Scientist: The target is a DUF86 domain-containing protein from Burkholderiaceae, and the site lies mostly on its helices. The binder is a nanobody, numbered sequentially rather than by an antibody scheme.

Target: MKGKEQRLPDYLGHMVEAIDRIGAYVGPMDKAGFVANMLVVDAVIRNIEVIGEASNKVRKHHRAFADEHPEVPWQGCYEMRSVVAHDYFKVDLDIVWETIKNDLPGMRRDVQALLDRLAREQGAAAPSSQGTGD

Starting binder: QVQLVESGGGMVQPGGSLRLSCAASGFTFSDHAMSWVRRAPGKGPEWVSSIFKKGDNTLYADSVKGRFTISRDNAKNTLYLQMNSLKPEDTALYYCAKIGGLFSIYRSDWGQGTQVTVSS

Folding the sequences together gives this model.
Amino acid sequence: MKGKEQRLPDYLGHMVEAIDRIGAYVGPMDKAGFVANMLVVDAVIRNIEVIGEASNKVRKHHRAFADEHPEVPWQGCYEMRSVVAHDYFKVDLDIVWETIKNDLPGMRRDVQALLDRLAREQGAAAPSSQGTGD
Amino acid sequence: QVQLVESGGGMVQPGGSLRLSCAASGFTFSDHAMSWVRRAPGKGPEWVSSIFKKGDNTLYADSVKGRFTISRDNAKNTLYLQMNSLKPEDTALYYCAKIGGLFSIYRSDWGQGTQVTVSS
Repeated sequence: MKGKEQRLPDYLGHMVEAIDRIGAYVGPMDKAGFVANMLVVDAVIRNIEVIGEASNKVRKHHRAFADEHPEVPWQGCYEMRSVVAHDYFKVDLDIVWETIKNDLPGMRRDVQALLDRLAREQGAAAPSSQGTGD
Repeated sequence: QVQLVESGGGMVQPGGSLRLSCAASGFTFSDHAMSWVRRAPGKGPEWVSSIFKKGDNTLYADSVKGRFTISRDNAKNTLYLQMNSLKPEDTALYYCAKIGGLFSIYRSDWGQGTQVTVSS
């Protein structure tokens, strides 16, 4: 009972929180403002790594759940973090910006939906007769 | 609309070489960074290499660094992967991908892939 079930919502929560921090750090910046602000860039990259680590823990420790929900690229999130962090000097900020704009909003929506579903299932974990012919 | 057609795969012995190609259409090829991704039997997708839109910057997974060389010809809308010193663990179906963002590479339109098999 303890450990696995509670760790799954924690990992999903870490992903949502990291995405939300990225959104807050970037704020209303356009791309030019983002690439010129190394503090924001570094903070964003750090949180992309957090997303990757949390995704990997879901894939490793909750494999059945990850396999059931392929809309989130669990292992891919972890593997792609190395592209961003491999060589600080060579980081492609165009790709980081596209990630913020094109990847993260859908991922947040999908992960939050899974969190909400888990919360309903934990609240309804007691036996019930909802399957009876209503 | 986006189409990516991989070719150049085949069977080789360990230590051999192959050159993969990816013909791109349906988008402005020179405006996009591109990647090679592979899927070994029983494994999920693994990023191999990326190249920036002008070809001036390249990135490699540690497992292939020094053996593989990514390149592109923007005039021919073609992406390449020169694979040298091939090992059995390089056996996989190889795909090219258009990069929109870091995580989209695993969710992007993929071609059919080209099979690389390294065995004696």

Colleague: The structures and binding effects here are all computational estimates, which only experiments could confirm.

Scientist: The first mutant combines G to L at position 101 with F to Q at position 103, both in CDR3. What happens?

Colleague: Binder G101 only grazes the target, while F103 rests against target C77, M80, T99, D103, L104 and M107, with a backbone hydrogen bond to target D103. The pair ranks far lower than the start. No reliable pose emerges, and neither change can be blamed alone.

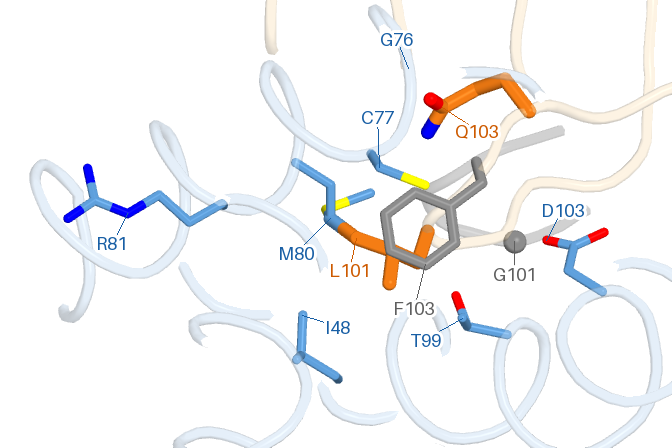
G to L at position 101 and F to Q at position 103, with old side chains gray, new ones orange, and target residues including C77, M80 and D103 blue. Dashes in these pictures mark polar contacts in a single prediction; a bond that most other predictions lack is treated as absent in the text.

Scientist: What about just F to D at position 103?

Colleague: Replacing the ring that lies against target C77, M80 and M107 greatly reduces predicted binding. The binder's placement becomes uncertain. A negative charge probably suits neither those nonpolar neighbours nor target D103.

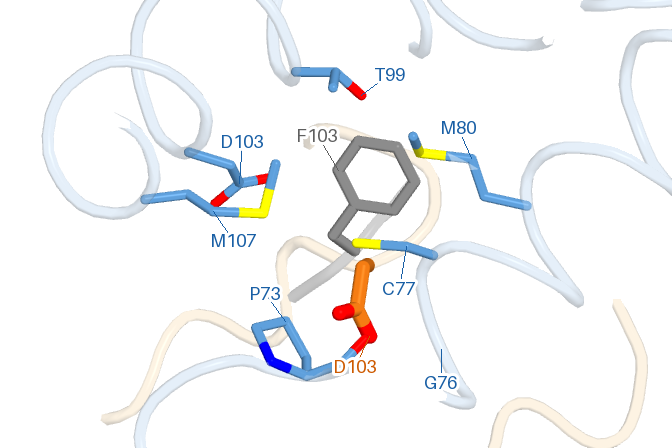
F to D at position 103, with target C77, M80, D103 and M107.

Scientist: And F to V at position 103?

Colleague: The same ring contacts are at stake, and this mutant also ranks far lower, with no convincing pose. Valine is nonpolar but short and branched, so hydrophobicity alone seems insufficient.

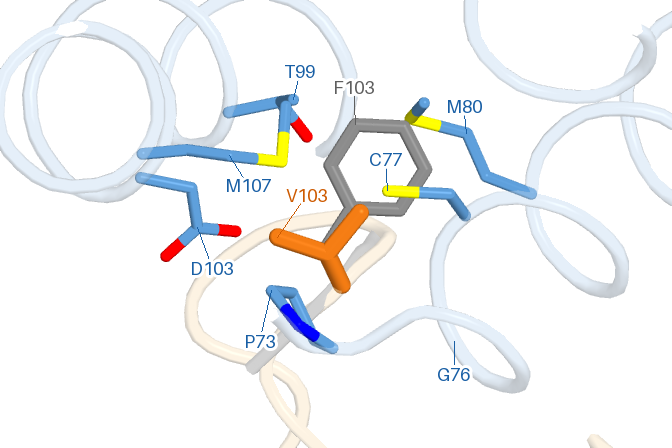
F to V at position 103, with target C77, M80 and M107.

Scientist: In CDR2, how does F to K at position 52 fare?

Colleague: Binder F52 just brushes target K90 and D92. The change is predicted to be deleterious, and the pose is unresolved. Repulsion from target K90 is possible, but such faint contacts explain little.

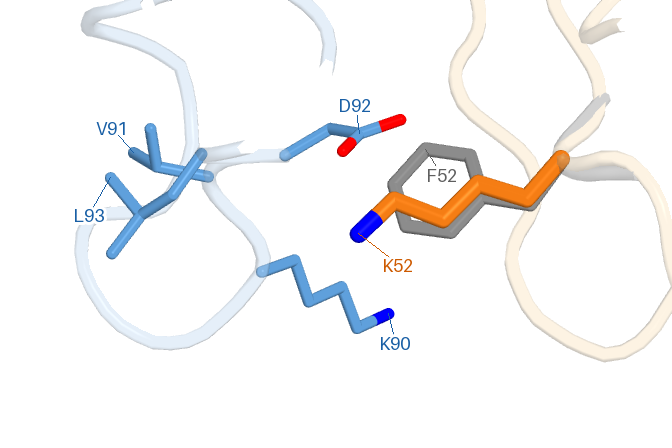
F to K at position 52, overlaid on the earlier pose near target K90 and D92.

Scientist: What does G to Y at position 101 do?

Colleague: The glycine lightly touches target I95, E98, T99 and D103. Tyrosine underperforms badly in silico and yields no dependable pose. There may be too little room for a ring so close to the helix.

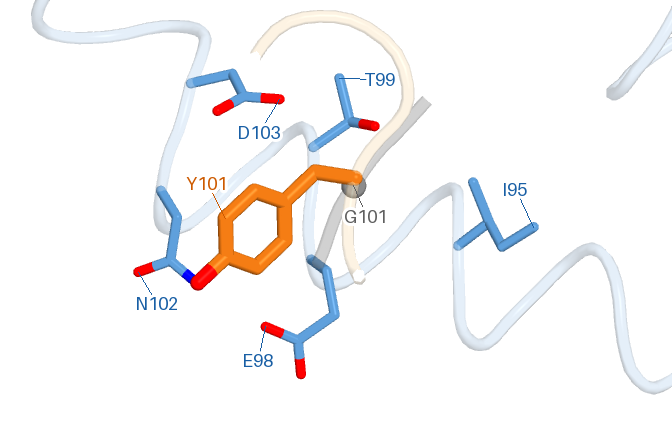
G to Y at position 101, with target I95, E98, T99 and D103.

Scientist: Suppose G to S at position 101 comes with Y to F at position 106, also in CDR3?

Colleague: Besides the glycine's light contacts, binder Y106 lies against target P73 and G76 and hydrogen-bonds to E79. This mutant ranks higher and becomes the best design so far, so both changes carry forward. Binder S101 meets target E98 and hydrogen-bonds to D103. Binder F106 keeps target P73 and G76, loses the E79 bond and adds M80. Meanwhile, binder F103 loses target M80 and L104, and binder S104 loses its backbone bond to target D103. A small hydrogen-bond donor and a less polar ring plausibly suit their respective patches, but their contributions cannot be separated.

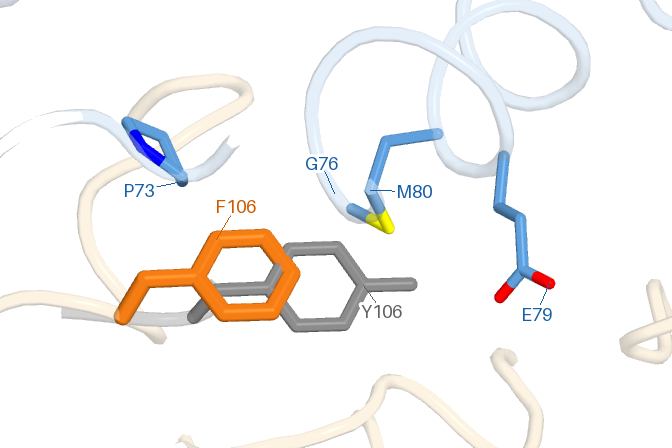
Y to F at position 106, with target P73, G76, E79 and M80.

Scientist: From there, what about L to Y at position 59 with F to Q at position 106?

Colleague: Binder L59, in CDR2, touches target V83 and H86, while binder F106 covers target P73, G76 and M80. Predicted binding is sharply reduced, leaving no trustworthy pose. Added bulk at 59, the lost ring at 106, or both could be responsible.

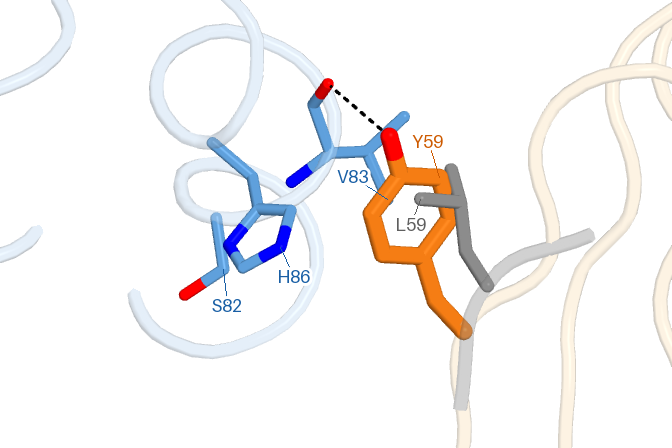
L to Y at position 59, with target S82, V83 and H86.

Scientist: And F to N at position 106 alone?

Colleague: Without the ring over target P73, G76 and M80, the mutant ranks lower. Binder N106 makes no lasting contact. Binder F52, I99 and F103 pick up target V83, M80 and L104 respectively, but binder I105 loses target M80, and binder L102 loses its backbone bond to target D103. A small amide probably covers this nonpolar patch poorly.

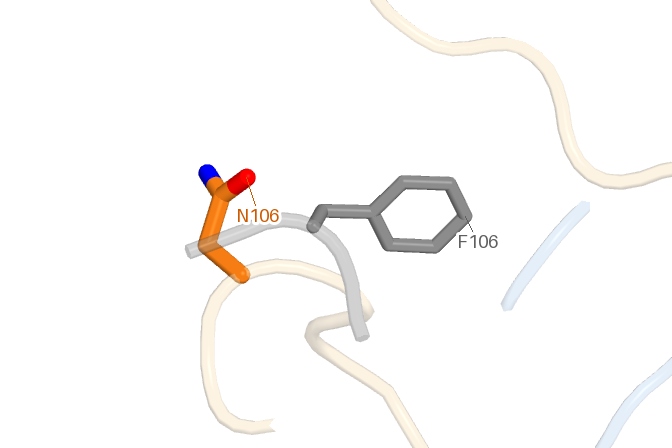
F to N at position 106, with the old binder overlaid on the new pose.

Scientist: How about F to H at position 106?

Colleague: This exchanges the ring on that same patch for another, and is predicted to be strongly deleterious. No clear pose results. Histidine may be too polar, though the contacts do not explain why it fares worse than asparagine.

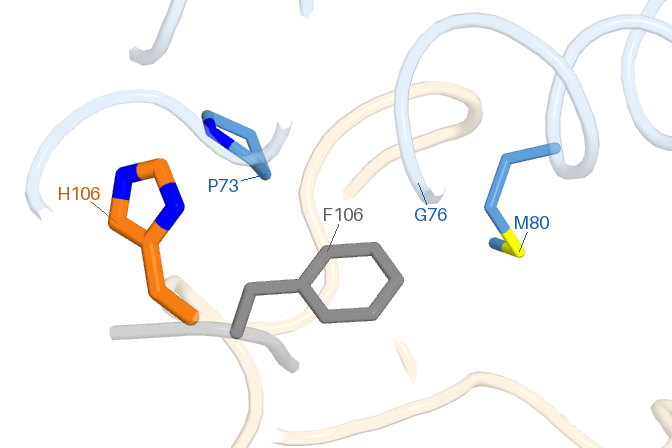
F to H at position 106, overlaid on the earlier pose with target P73, G76 and M80.

Scientist: What does F to V at position 103 do in this background?

Colleague: Binder F103 now contacts target C77, T99, D103 and M107. Valine again ranks far lower, without a reliable placement, suggesting that the need for a larger side chain persists.

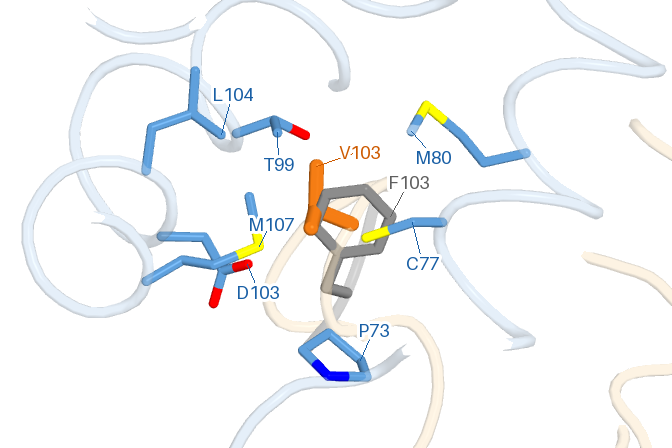
F to V at position 103, with target C77, T99, D103 and M107.

Scientist: And F to Y at position 103?

Colleague: Starting from those same contacts, predicted binding is improved, and tyrosine joins the best design so far. It keeps the packing and the backbone bond to target D103, while binder F52 gains contact with target V83. Retaining the ring likely preserves the fit, but the hydroxyl shows no new bond to explain the gain.

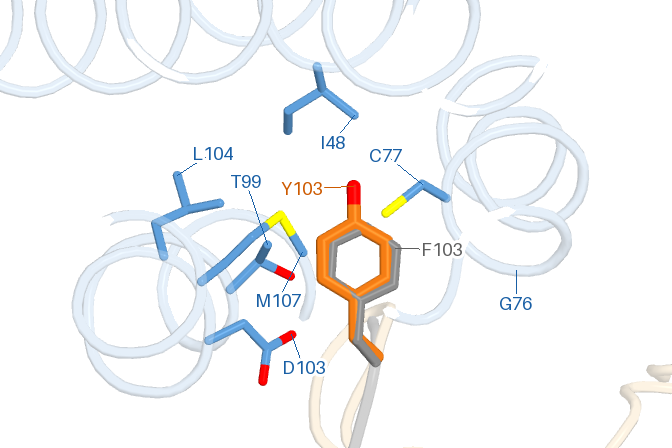
F to Y at position 103, with target C77, T99, D103 and M107.

Scientist: Further along CDR3, what about R to W at position 107?

Colleague: Binder R107 forms a salt bridge with target D103. The mutant underperforms heavily in silico, and its pose is uncertain. Tryptophan cannot supply the positive charge, which probably matters here, and its bulk may also interfere.

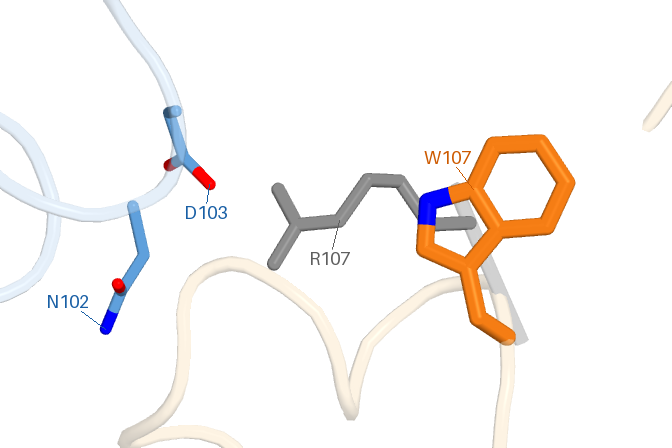
R to W at position 107, overlaid on the earlier pose with target N102 and D103.

Scientist: How does S to Y at position 101 compare?

Colleague: Binder S101 nestles against target E98 and T99 and hydrogen-bonds to D103. Tyrosine ranks far lower, with no credible pose. It also has a hydroxyl, but presumably on too large a side chain.

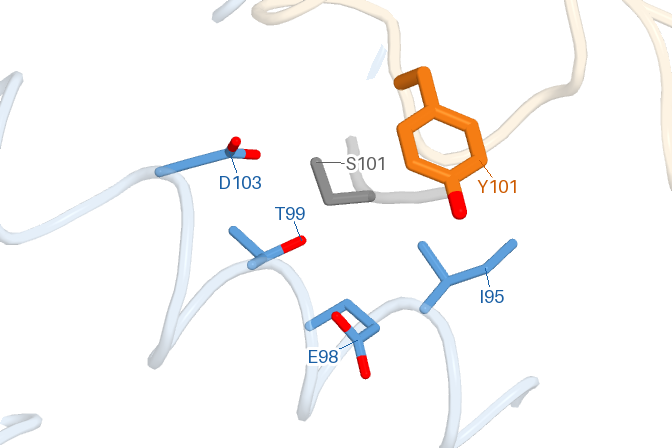
S to Y at position 101, overlaid on the earlier pose with target E98, T99 and D103.

Scientist: And S to K at position 101?

Colleague: Replacing that serine beside target E98 and D103 is predicted to be highly deleterious. The binder finds no settled position. Acidic neighbours might seem to invite lysine, but limited space apparently outweighs charge.

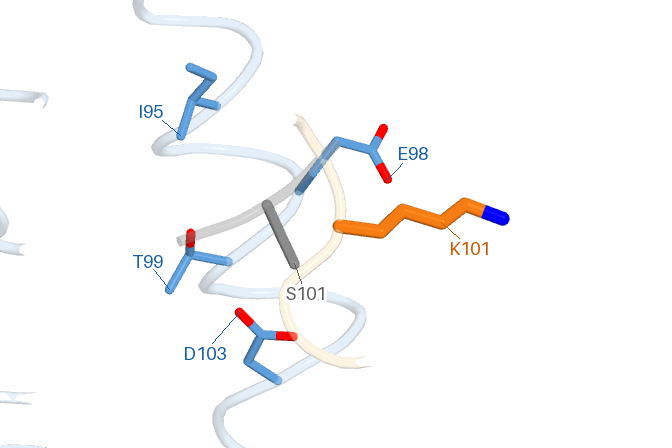
S to K at position 101, overlaid on the earlier pose with target E98, T99 and D103.

Scientist: What happens with Y to R at position 103?

Colleague: Binder Y103 lies against target C77, T99, D103 and M107. Predicted binding is greatly reduced, and no pose is well supported. Arginine could in principle pair with target D103, but probably cannot replace the ring's packing.

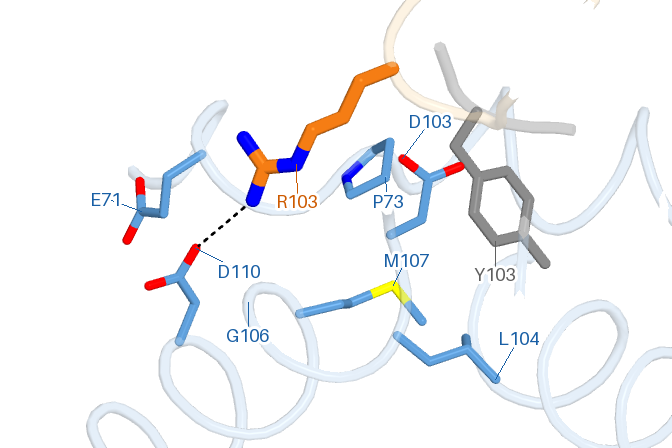
Y to R at position 103, with target P73, D103, L104 and M107.

Scientist: And G to K at position 100, in CDR3?

Colleague: Binder G100 skims target D94, I95 and E98. This mutant outperforms the best design so far in silico, and the change is kept. The lysine still only skims those residues, while binder F52 loses target V83 and binder L102 loses target I95. The contacts do not explain the gain, though longer-range attraction to target D94 and E98 might.

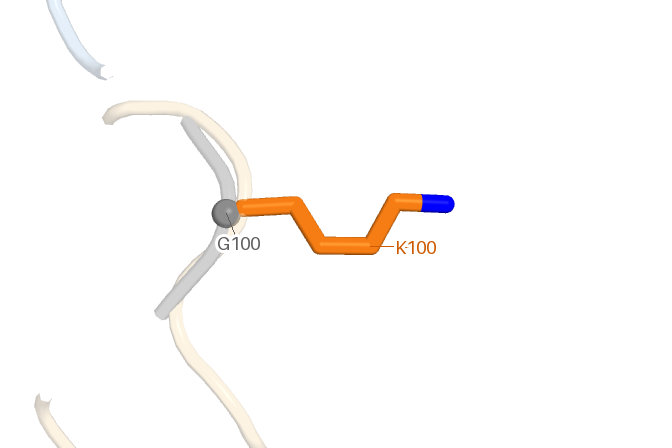
Close-up of G to K at position 100.

Scientist: Which design is best overall?

Colleague: The one carrying K100, S101, Y103 and F106. It ranks far higher than the start, with moderate confidence in its predicted interface.

Its sequence is: QVQLVESGGGMVQPGGSLRLSCAASGFTFSDHAMSWVRRAPGKGPEWVSSIFKKGDNTLYADSVKGRFTISRDNAKNTLYLQMNSLKPEDTALYYCAKIKSLYSIFRSDWGQGTQVTVSS

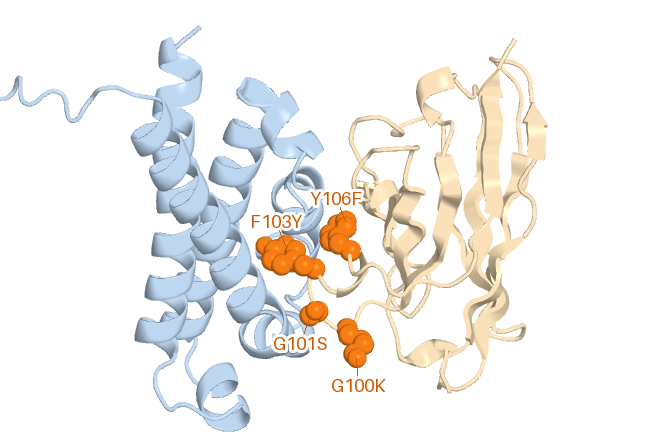
The whole final complex, with the target pale blue, the binder pale orange and side chains that differ from the start as orange spheres.

Scientist: So what does this target want from a binder?

Colleague: The predictions favor a CDR3 that combines nonpolar packing with polar bonds around target D103. That aspartate takes a hydrogen bond from binder S101, backbone bonds from binder L102 and Y103, and a salt bridge from binder R107. Binder L102, I105 and F106 gather around target M80. Outside CDR3, binder W47 also meets target M80 and binder L59 meets target V83, though neither is tested alone.

On the binder, the favored choices are a small hydrogen-bond donor at 101, an aromatic ring at 103, preferably tyrosine, phenylalanine at 106 and arginine at 107. Lysine is predicted to help at 100 but hurt at 101 and 52, so charge needs careful placement. The predictions argue against bulk at 101, short or charged side chains at 103, asparagine or histidine at 106, and trading the salt bridge at 107 for tryptophan.